# A nanobody against a Bacillaceae oligoribonuclease

The target was a Bacillaceae protein annotated as an oligoribonuclease, or possibly one domain of it.

Target sequence: MSQRDSKDHVNKKEAAKKEPTYNKSELVTNANAAFNVSPEVVVGALNSFEKEIFTVDEVKSAINKFMKRKV

Starting nanobody (VHH): QVQLVESGGGLVQAGGSLRLSCAASGSISSVNLMGWYRQAPGKERELVAAITSSGRTFYADSVKGRFTISRDNAKNTVYLQMNSLKPEDTAVYYCNFGNLSYYGGPYSVSTYWGKGTPVTVSS

A model of the two together, with the target as the first chain:
Amino acid sequence: MSQRDSKDHVNKKEAAKKEPTYNKSELVTNANAAFNVSPEVVVGALNSFEKEIFTVDEVKSAINKFMKRKV
Amino acid sequence: QVQLVESGGGLVQAGGSLRLSCAASGSISSVNLMGWYRQAPGKERELVAAITSSGRTFYADSVKGRFTISRDNAKNTVYLQMNSLKPEDTAVYYCNFGNLSYYGGPYSVSTYWGKGTPVTVSS
Repeated sequence: MSQRDSKDHVNKKEAAKKEPTYNKSELVTNANAAFNVSPEVVVGALNSFEKEIFTVDEVKSAINKFMKRKV
Repeated sequence: QVQLVESGGGLVQAGGSLRLSCAASGSISSVNLMGWYRQAPGKERELVAAITSSGRTFYADSVKGRFTISRDNAKNTVYLQMNSLKPEDTAVYYCNFGNLSYYGGPYSVSTYWGKGTPVTVSS
């Protein structure tokens, strides 16, 4: 079994609580509309993570860190 | 496919300088992100600097003012000029390339990493 069933169990727990997740392609494609940044910024923000799916809050946090801290 | 070739790492005394280079070849779109990350033993890989195809730059706070990222679009090469080096800069430095292709729909994103080039800063 190469794939992690733990990710699937986390997703089932999230289904009970509604925390939608999105893949990188969706997030990069919608970078301007969703986050008011360029697609490249989303790529850069998410590059240090070893996962392919993210919540909106994770992406916003990563973008803030990538572009600028507290400005 | 994109291939990345890094060079320029090594051993240097604190206060010294190094210049890293990374050449990208292969299927390169006009919209891409080039950058440098580093990873010290026992630590997570962290962003050092990134530069967009239009020349916009981003820096980690720990290197701002000391490191300069630049790119040569004709050579598809990204550079990191590292000045005023500190022992804390000791890490393996990785070139990163994010290639963004658009085909009338969602972006196709392909991300590539170099093998890494070690940088050691001695006191």

The site was largely helical, running from the target's Ser25, Val28 and Thr29, across a stretch from Pro39 to Glu50, to Phe66 and the chain end. Numbering is sequential along each chain and follows no antibody scheme.

Each round mutated the template, the best binder so far. All structures and binding effects were computed rather than measured, and may be mistaken.

## 1. Val31Leu+Pro106Ser+Ser110Arg

In the starting binder, Pro106 of CDR3 rested against the target's Thr29, while Val31 of CDR1 and Ser110 of CDR3 had no consistent partner. With all three mutations in place, the binder was predicted to outperform the template by far, and replaced it.

Leu31 reached the target's Glu40, Ser106 stayed on Thr29, and Arg110 remained unengaged. Elsewhere, the binder gained contacts with the target's Lys68 and Arg69, while its Tyr37 and Trp113 each lost a contact. Leucine's longer reach may have helped, but no mutation could be credited individually.

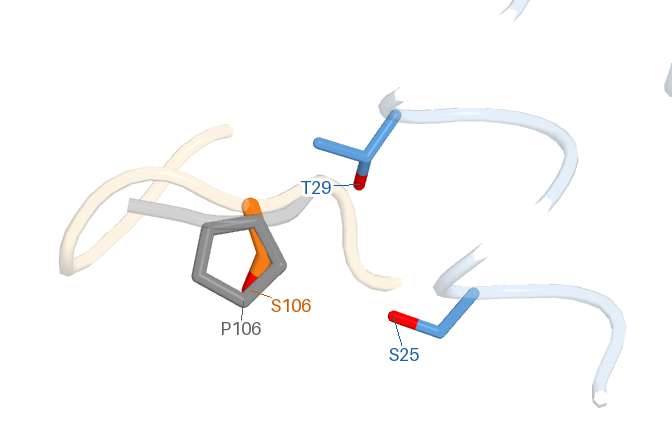
Pro106Ser beside the target's Ser25 and Thr29, with the old side chain gray, the new one orange and target residues blue. These views use one predicted model apiece and draw its polar contacts as dashes; the description keeps to bonds found in a majority of the models.

## 2. Ser106Thr

The binder's newly installed Ser106 lay against the target's Thr29. Seemingly, the Ser106Thr variant's predicted affinity was about the same as that of the template, which was retained.

Threonine met the same residue, suggesting that its extra methyl group added little.

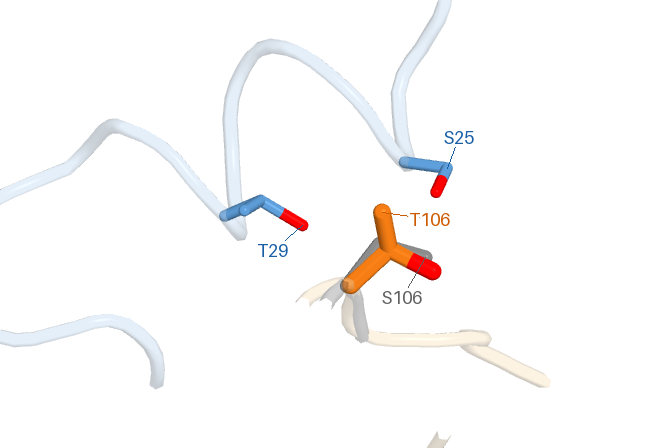
Ser106Thr near the target's Ser25 and Thr29.

## 3. Thr57Gly

Thr57, in CDR2, shared a main-chain hydrogen bond with the target's Val71. The computed binding verdict on Thr57Gly was steady, and threonine stayed.

Glycine lost that bond, while the binder's Leu31 gained contact with the target's Pro39, and its Leu33 and Ser53 with Glu40. These changes may have offset one another.

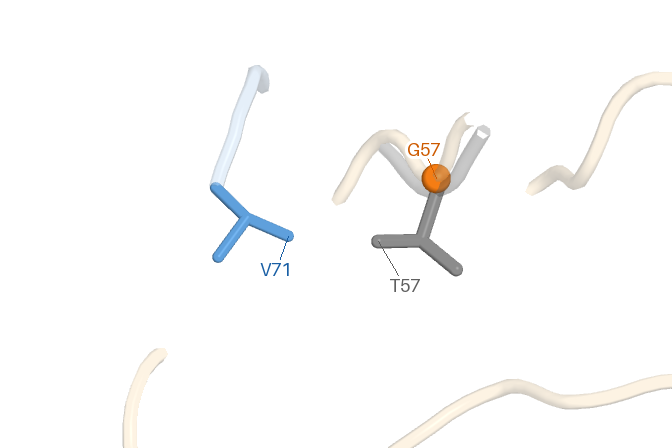
Thr57Gly beside the target's Val71.

## 4. Thr57Trp

The same threonine, backbone partner of the target's Val71, was next exchanged for tryptophan. With Thr57Trp in place, the binder underperformed the template in the prediction and was set aside.

Trp57 found no lasting partner. The binder's Tyr59 lost its packing against the target's Val71, and its Phe58 traded Arg69 for Met67. Since glycine had shed the hydrogen bond harmlessly, the likelier problem was bulk disturbing these neighbours.

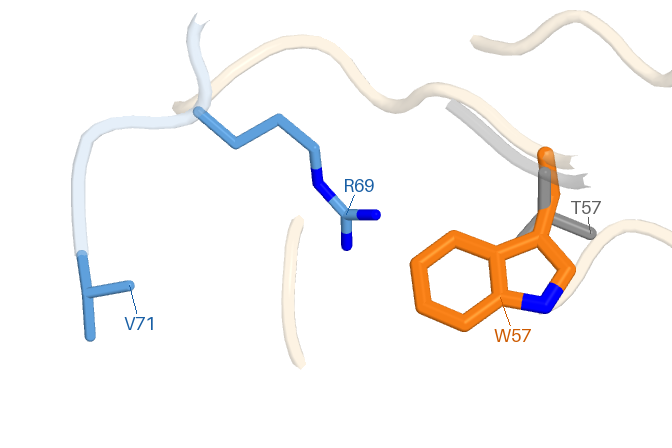
Thr57Trp with the target's Arg69 and Val71.

## 5. Phe58Trp

Phe58 of CDR2 sat against the target's Phe66, Arg69 and Lys70. The Phe58Trp variant's modelled affinity appeared level with the template's, so phenylalanine was kept.

Tryptophan touched the target's Val41, Phe66 and Arg69, while the binder's Lys64 let go of Lys68 and Arg69. A larger aromatic ring apparently fitted here without net benefit.

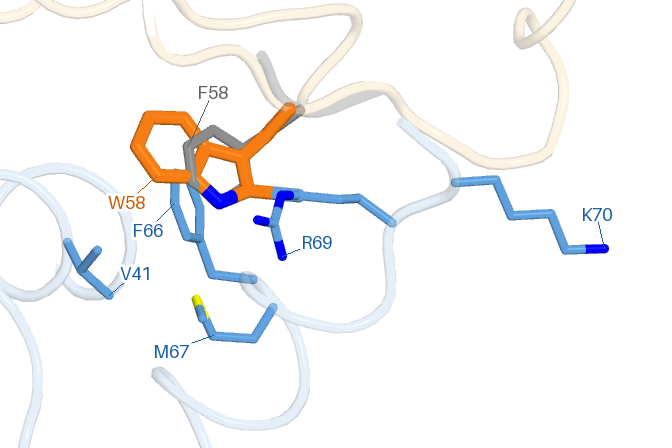
Phe58Trp among the target's Val41, Phe66, Met67, Arg69 and Lys70.

## 6. Tyr107Arg

Tyr107 of CDR3 covered the target's Val28, Thr29 and Pro39, and its backbone hydrogen-bonded to Ser25 and Thr29. For Tyr107Arg, the verdict was that predicted binding worsened greatly, and the mutation was dropped.

Arginine preserved those contacts, although the binder's Ser106 left Thr29. A flexible, charged side chain was probably a poor substitute for a flat ring on this largely nonpolar patch.

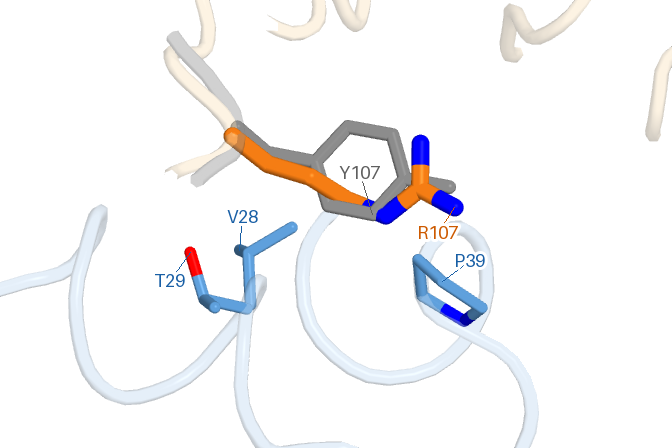
Tyr107Arg against the target's Val28, Thr29 and Pro39.

## 7. Arg56Tyr+Asn96Leu+Gly105Tyr

Arg56 of CDR2 lay near the target's similarly charged Lys70. In CDR3, Asn96 hydrogen-bonded to the target's Asn47, and Gly105 grazed its Thr29. With the three mutations in place, the binder was predicted to fall far short of the template and was discarded.

No reliable binding arrangement emerged, so new contacts could not be assigned, nor any one mutation blamed.

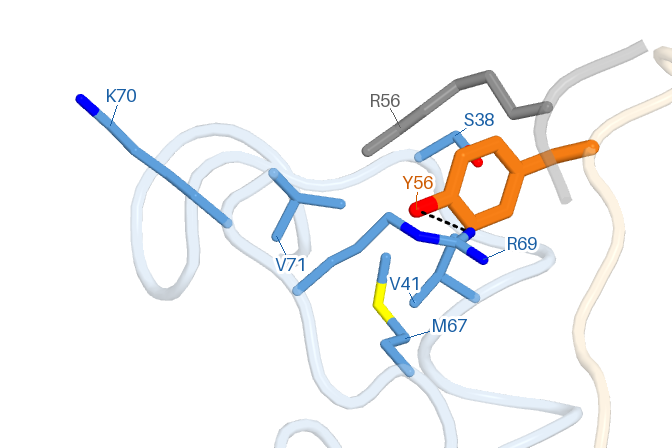
Arg56Tyr with the target's Ser38, Val41, Met67, Arg69, Lys70 and Val71.

## 8. Gly98Asn

Gly98 of CDR3 made no persistent contact with the target. The Gly98Asn variant's computed affinity came out higher than the template's, and the mutation was carried forward.

Asn98 settled against the target's Val43, plausibly filling space that glycine had left empty. The binder's Leu100 also reached the target's Glu40, and its Arg56 no longer sat close to Lys70. At the target's Arg69, the binder's Asp61 replaced Leu47 and Phe58.

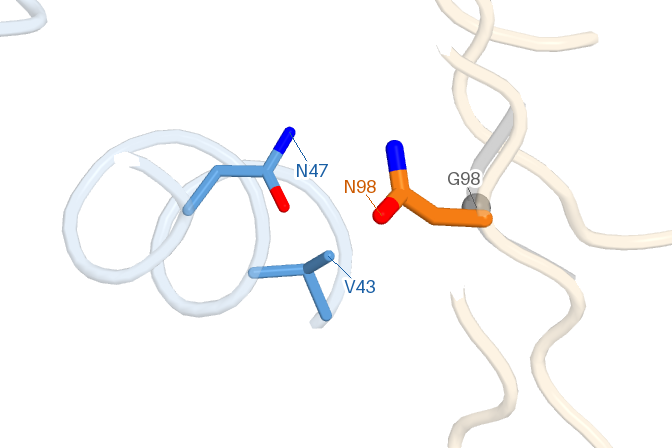
Gly98Asn beside the target's Val43 and Asn47.

## 9. Asn96Gln

The binder's Asn96, hydrogen-bonded to the target's Asn47, was lengthened by one methylene group. The predicted verdict on Asn96Gln was weaker binding, and the template stood.

Glutamine kept the bond and the binder's Asn98 added another to Asn47, but framework Tyr37 lost both its bond and its packing there. The longer amide may have fitted this polar cluster less comfortably.

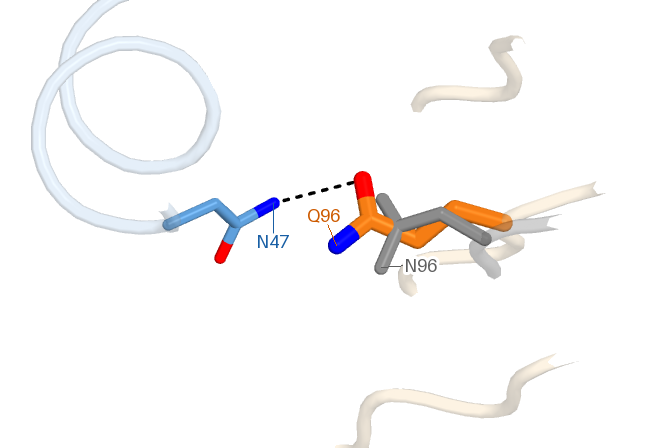
Asn96Gln facing the target's Asn47.

## 10. Tyr107Lys

This round returned to the binder's Tyr107, which lay over the target's Val28, Thr29 and Pro39. With Tyr107Lys in place, the binder was expected to underperform the template, and tyrosine remained.

Like arginine, lysine kept the packing partners and backbone bonds while the binder's Ser106 slipped off Thr29. Both results suggested that this surface preferred an aromatic ring to a cationic chain.

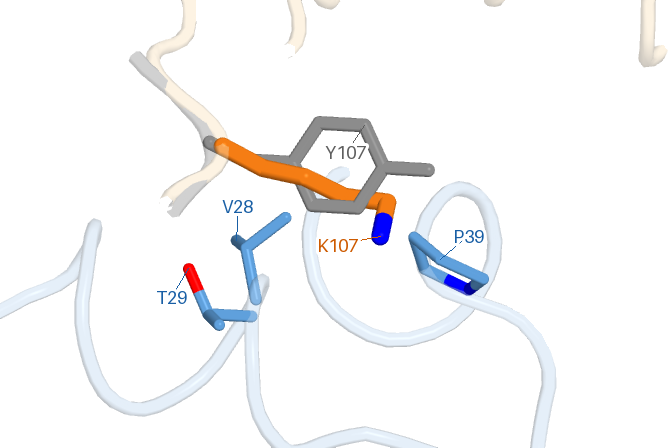
Tyr107Lys against the target's Val28, Thr29 and Pro39.

## 11. Arg56Ser

By now the binder's Arg56 only brushed the target's Ser38, Val41 and Met67. Seemingly, the Arg56Ser variant's predicted affinity was higher than the template's, and it became the new template.

Serine itself merely skimmed the target's Lys70. However, the binder's Thr57 gained a main-chain bond to Val71, and its Leu47 and Phe58 returned to Arg69, although its Ala50 and Asp61 lost contacts. Removing a long, positive side chain perhaps let the target's basic tail settle along CDR2.

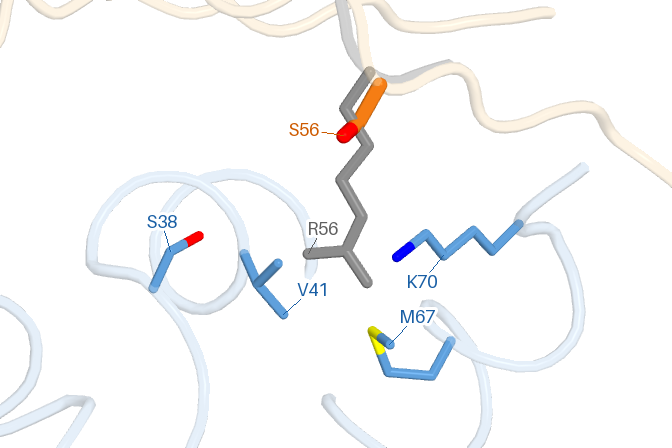
Arg56Ser with the target's Ser38, Val41, Met67 and Lys70.

## 12. Phe58Leu

The binder's Phe58 once more lay against the target's Phe66, Arg69 and Lys70. The modelled verdict on Phe58Leu was much weaker binding, and the variant was rejected.

Leucine touched the same residues, but the bond between the binder's Thr57 and the target's Val71 disappeared. A smaller aliphatic group probably could not reproduce the ring's broad packing surface.

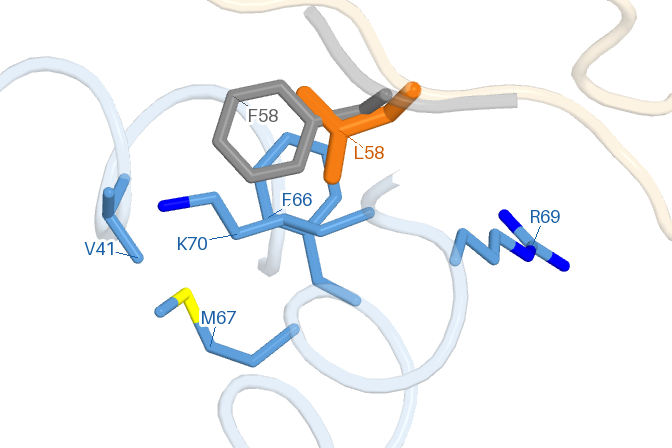
Phe58Leu among the target's Val41, Phe66, Met67, Arg69 and Lys70.

## 13. Tyr59Ser+Leu100Val+Thr111Ser

Tyr59 of CDR2 shared a backbone bond with the target's Arg69 and leaned on its Val71. In CDR3, Leu100 contacted the target's Pro39, Glu40 and Val43, while Thr111 scarcely reached its Asn47. With these mutations in place, the binder roughly matched the template in predicted binding and was not adopted.

Ser59 kept the backbone bond but lost Val71, Val100 only grazed the target's Val28 and Val43, and Ser111 stayed marginal. The lost packing was apparently dispensable, unless the mutations compensated for one another.

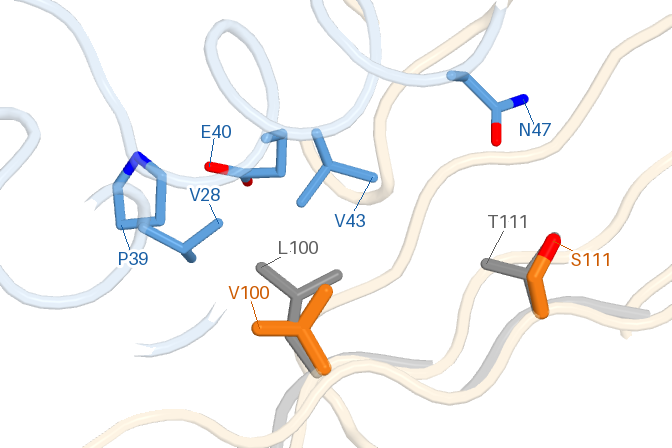
Leu100Val+Thr111Ser with the target's Val28, Pro39, Glu40, Val43 and Asn47.

## 14. Asn96Leu

The binder's Asn96, polar partner of the target's Asn47, was again changed to leucine, this time alone. The variant's computed affinity appeared about equal to that of the template, which stayed unchanged.

Leucine packed against Asn47 and the binder's Asn98 supplied a hydrogen bond to it, possibly compensating for the missing amide. The binder's Tyr37 disengaged just as it had with glutamine, so that loss alone could not explain round 9.

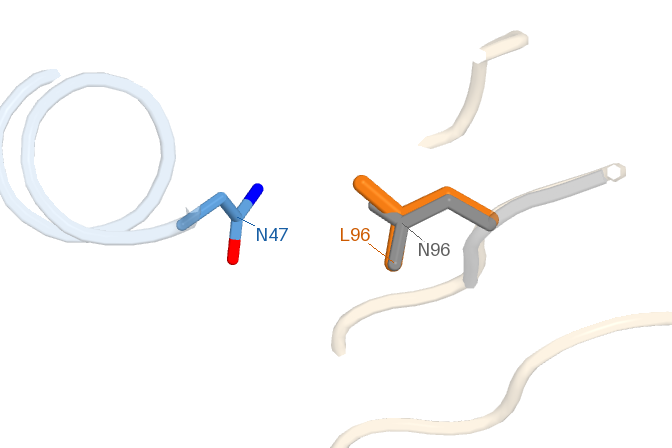
Asn96Leu facing the target's Asn47.

## 15. Leu100Phe

The binder's Leu100 nestled against the target's Pro39, Glu40 and Val43. The predicted binding verdict on Leu100Phe was unfavorable, and leucine was kept.

Phenylalanine retained those partners and added the target's Val28, but the binder's Ser106 lost Thr29. Given that valine had been tolerated in combination, the larger ring may have crowded CDR3.

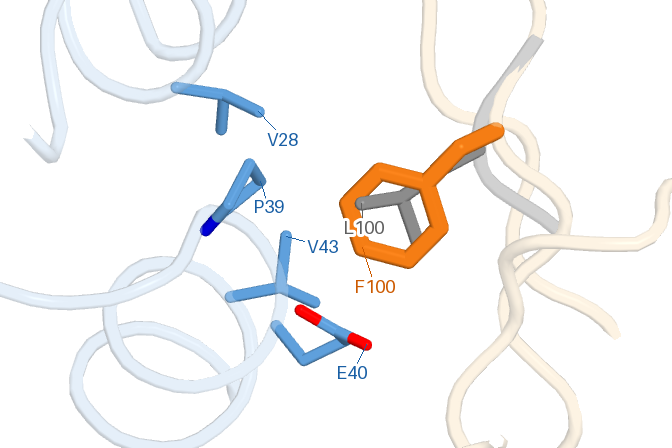
Leu100Phe with the target's Val28, Pro39, Glu40 and Val43.

## 16. Phe58Ile

The binder's Phe58, packed against the target's Phe66, Arg69 and Lys70, was exchanged for a β-branched residue. With Phe58Ile in place, the binder was predicted to underperform the template severely and was set aside.

Isoleucine kept the same neighbours, but the binder's Leu33, Tyr37 and Thr52 lost packing against the target's Val43, Asn47 and Glu40, respectively. Alongside the leucine and tryptophan results, this implied a need for aromatic character beyond simple hydrophobicity.

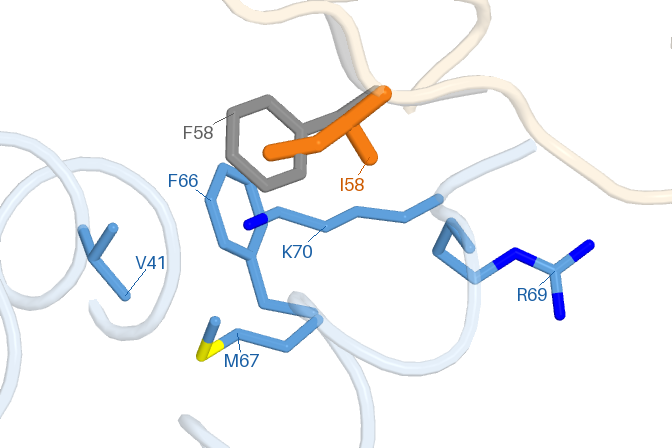
Phe58Ile among the target's Val41, Phe66, Met67, Arg69 and Lys70.

## What the target asked of a binder

The best design came from round 11 and carried Val31Leu+Arg56Ser+Gly98Asn+Pro106Ser+Ser110Arg. It was predicted to bind far better than the starting nanobody, with a confidently modelled interface.

Final sequence: QVQLVESGGGLVQAGGSLRLSCAASGSISSLNLMGWYRQAPGKERELVAAITSSGSTFYADSVKGRFTISRDNAKNTVYLQMNSLKPEDTAVYYCNFNNLSYYGGSYSVRTYWGKGTPVTVSS

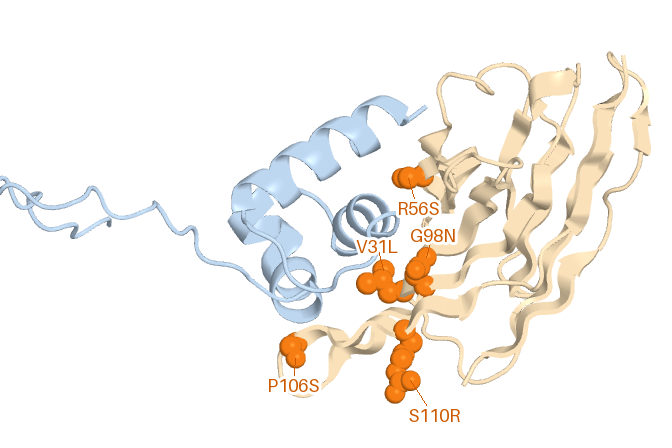
The final complex, with the target pale blue, the binder pale orange and side chains differing from the start as orange spheres.

The predictions favored two aromatic anchors in the binder: phenylalanine or tryptophan at position 58, against the target's Phe66 and Arg69, and tyrosine at 107, over its Val28, Thr29 and Pro39. They also preferred asparagine to glycine at binder position 98, against the target's Val43, and serine to arginine at 56, near the basic tail. The binder's Leu31, Ser106 and Arg110 were supported only as a group, while its position 96 accepted asparagine or leucine opposite the target's Asn47.

The predictions disfavored aliphatic replacements at binder position 58, positive charge at 107, large rings at 57 and 100, and glutamine at 96. Several of these kept their position's contacts, suggesting that the shape and chemistry of a side chain mattered beyond which residues it touched.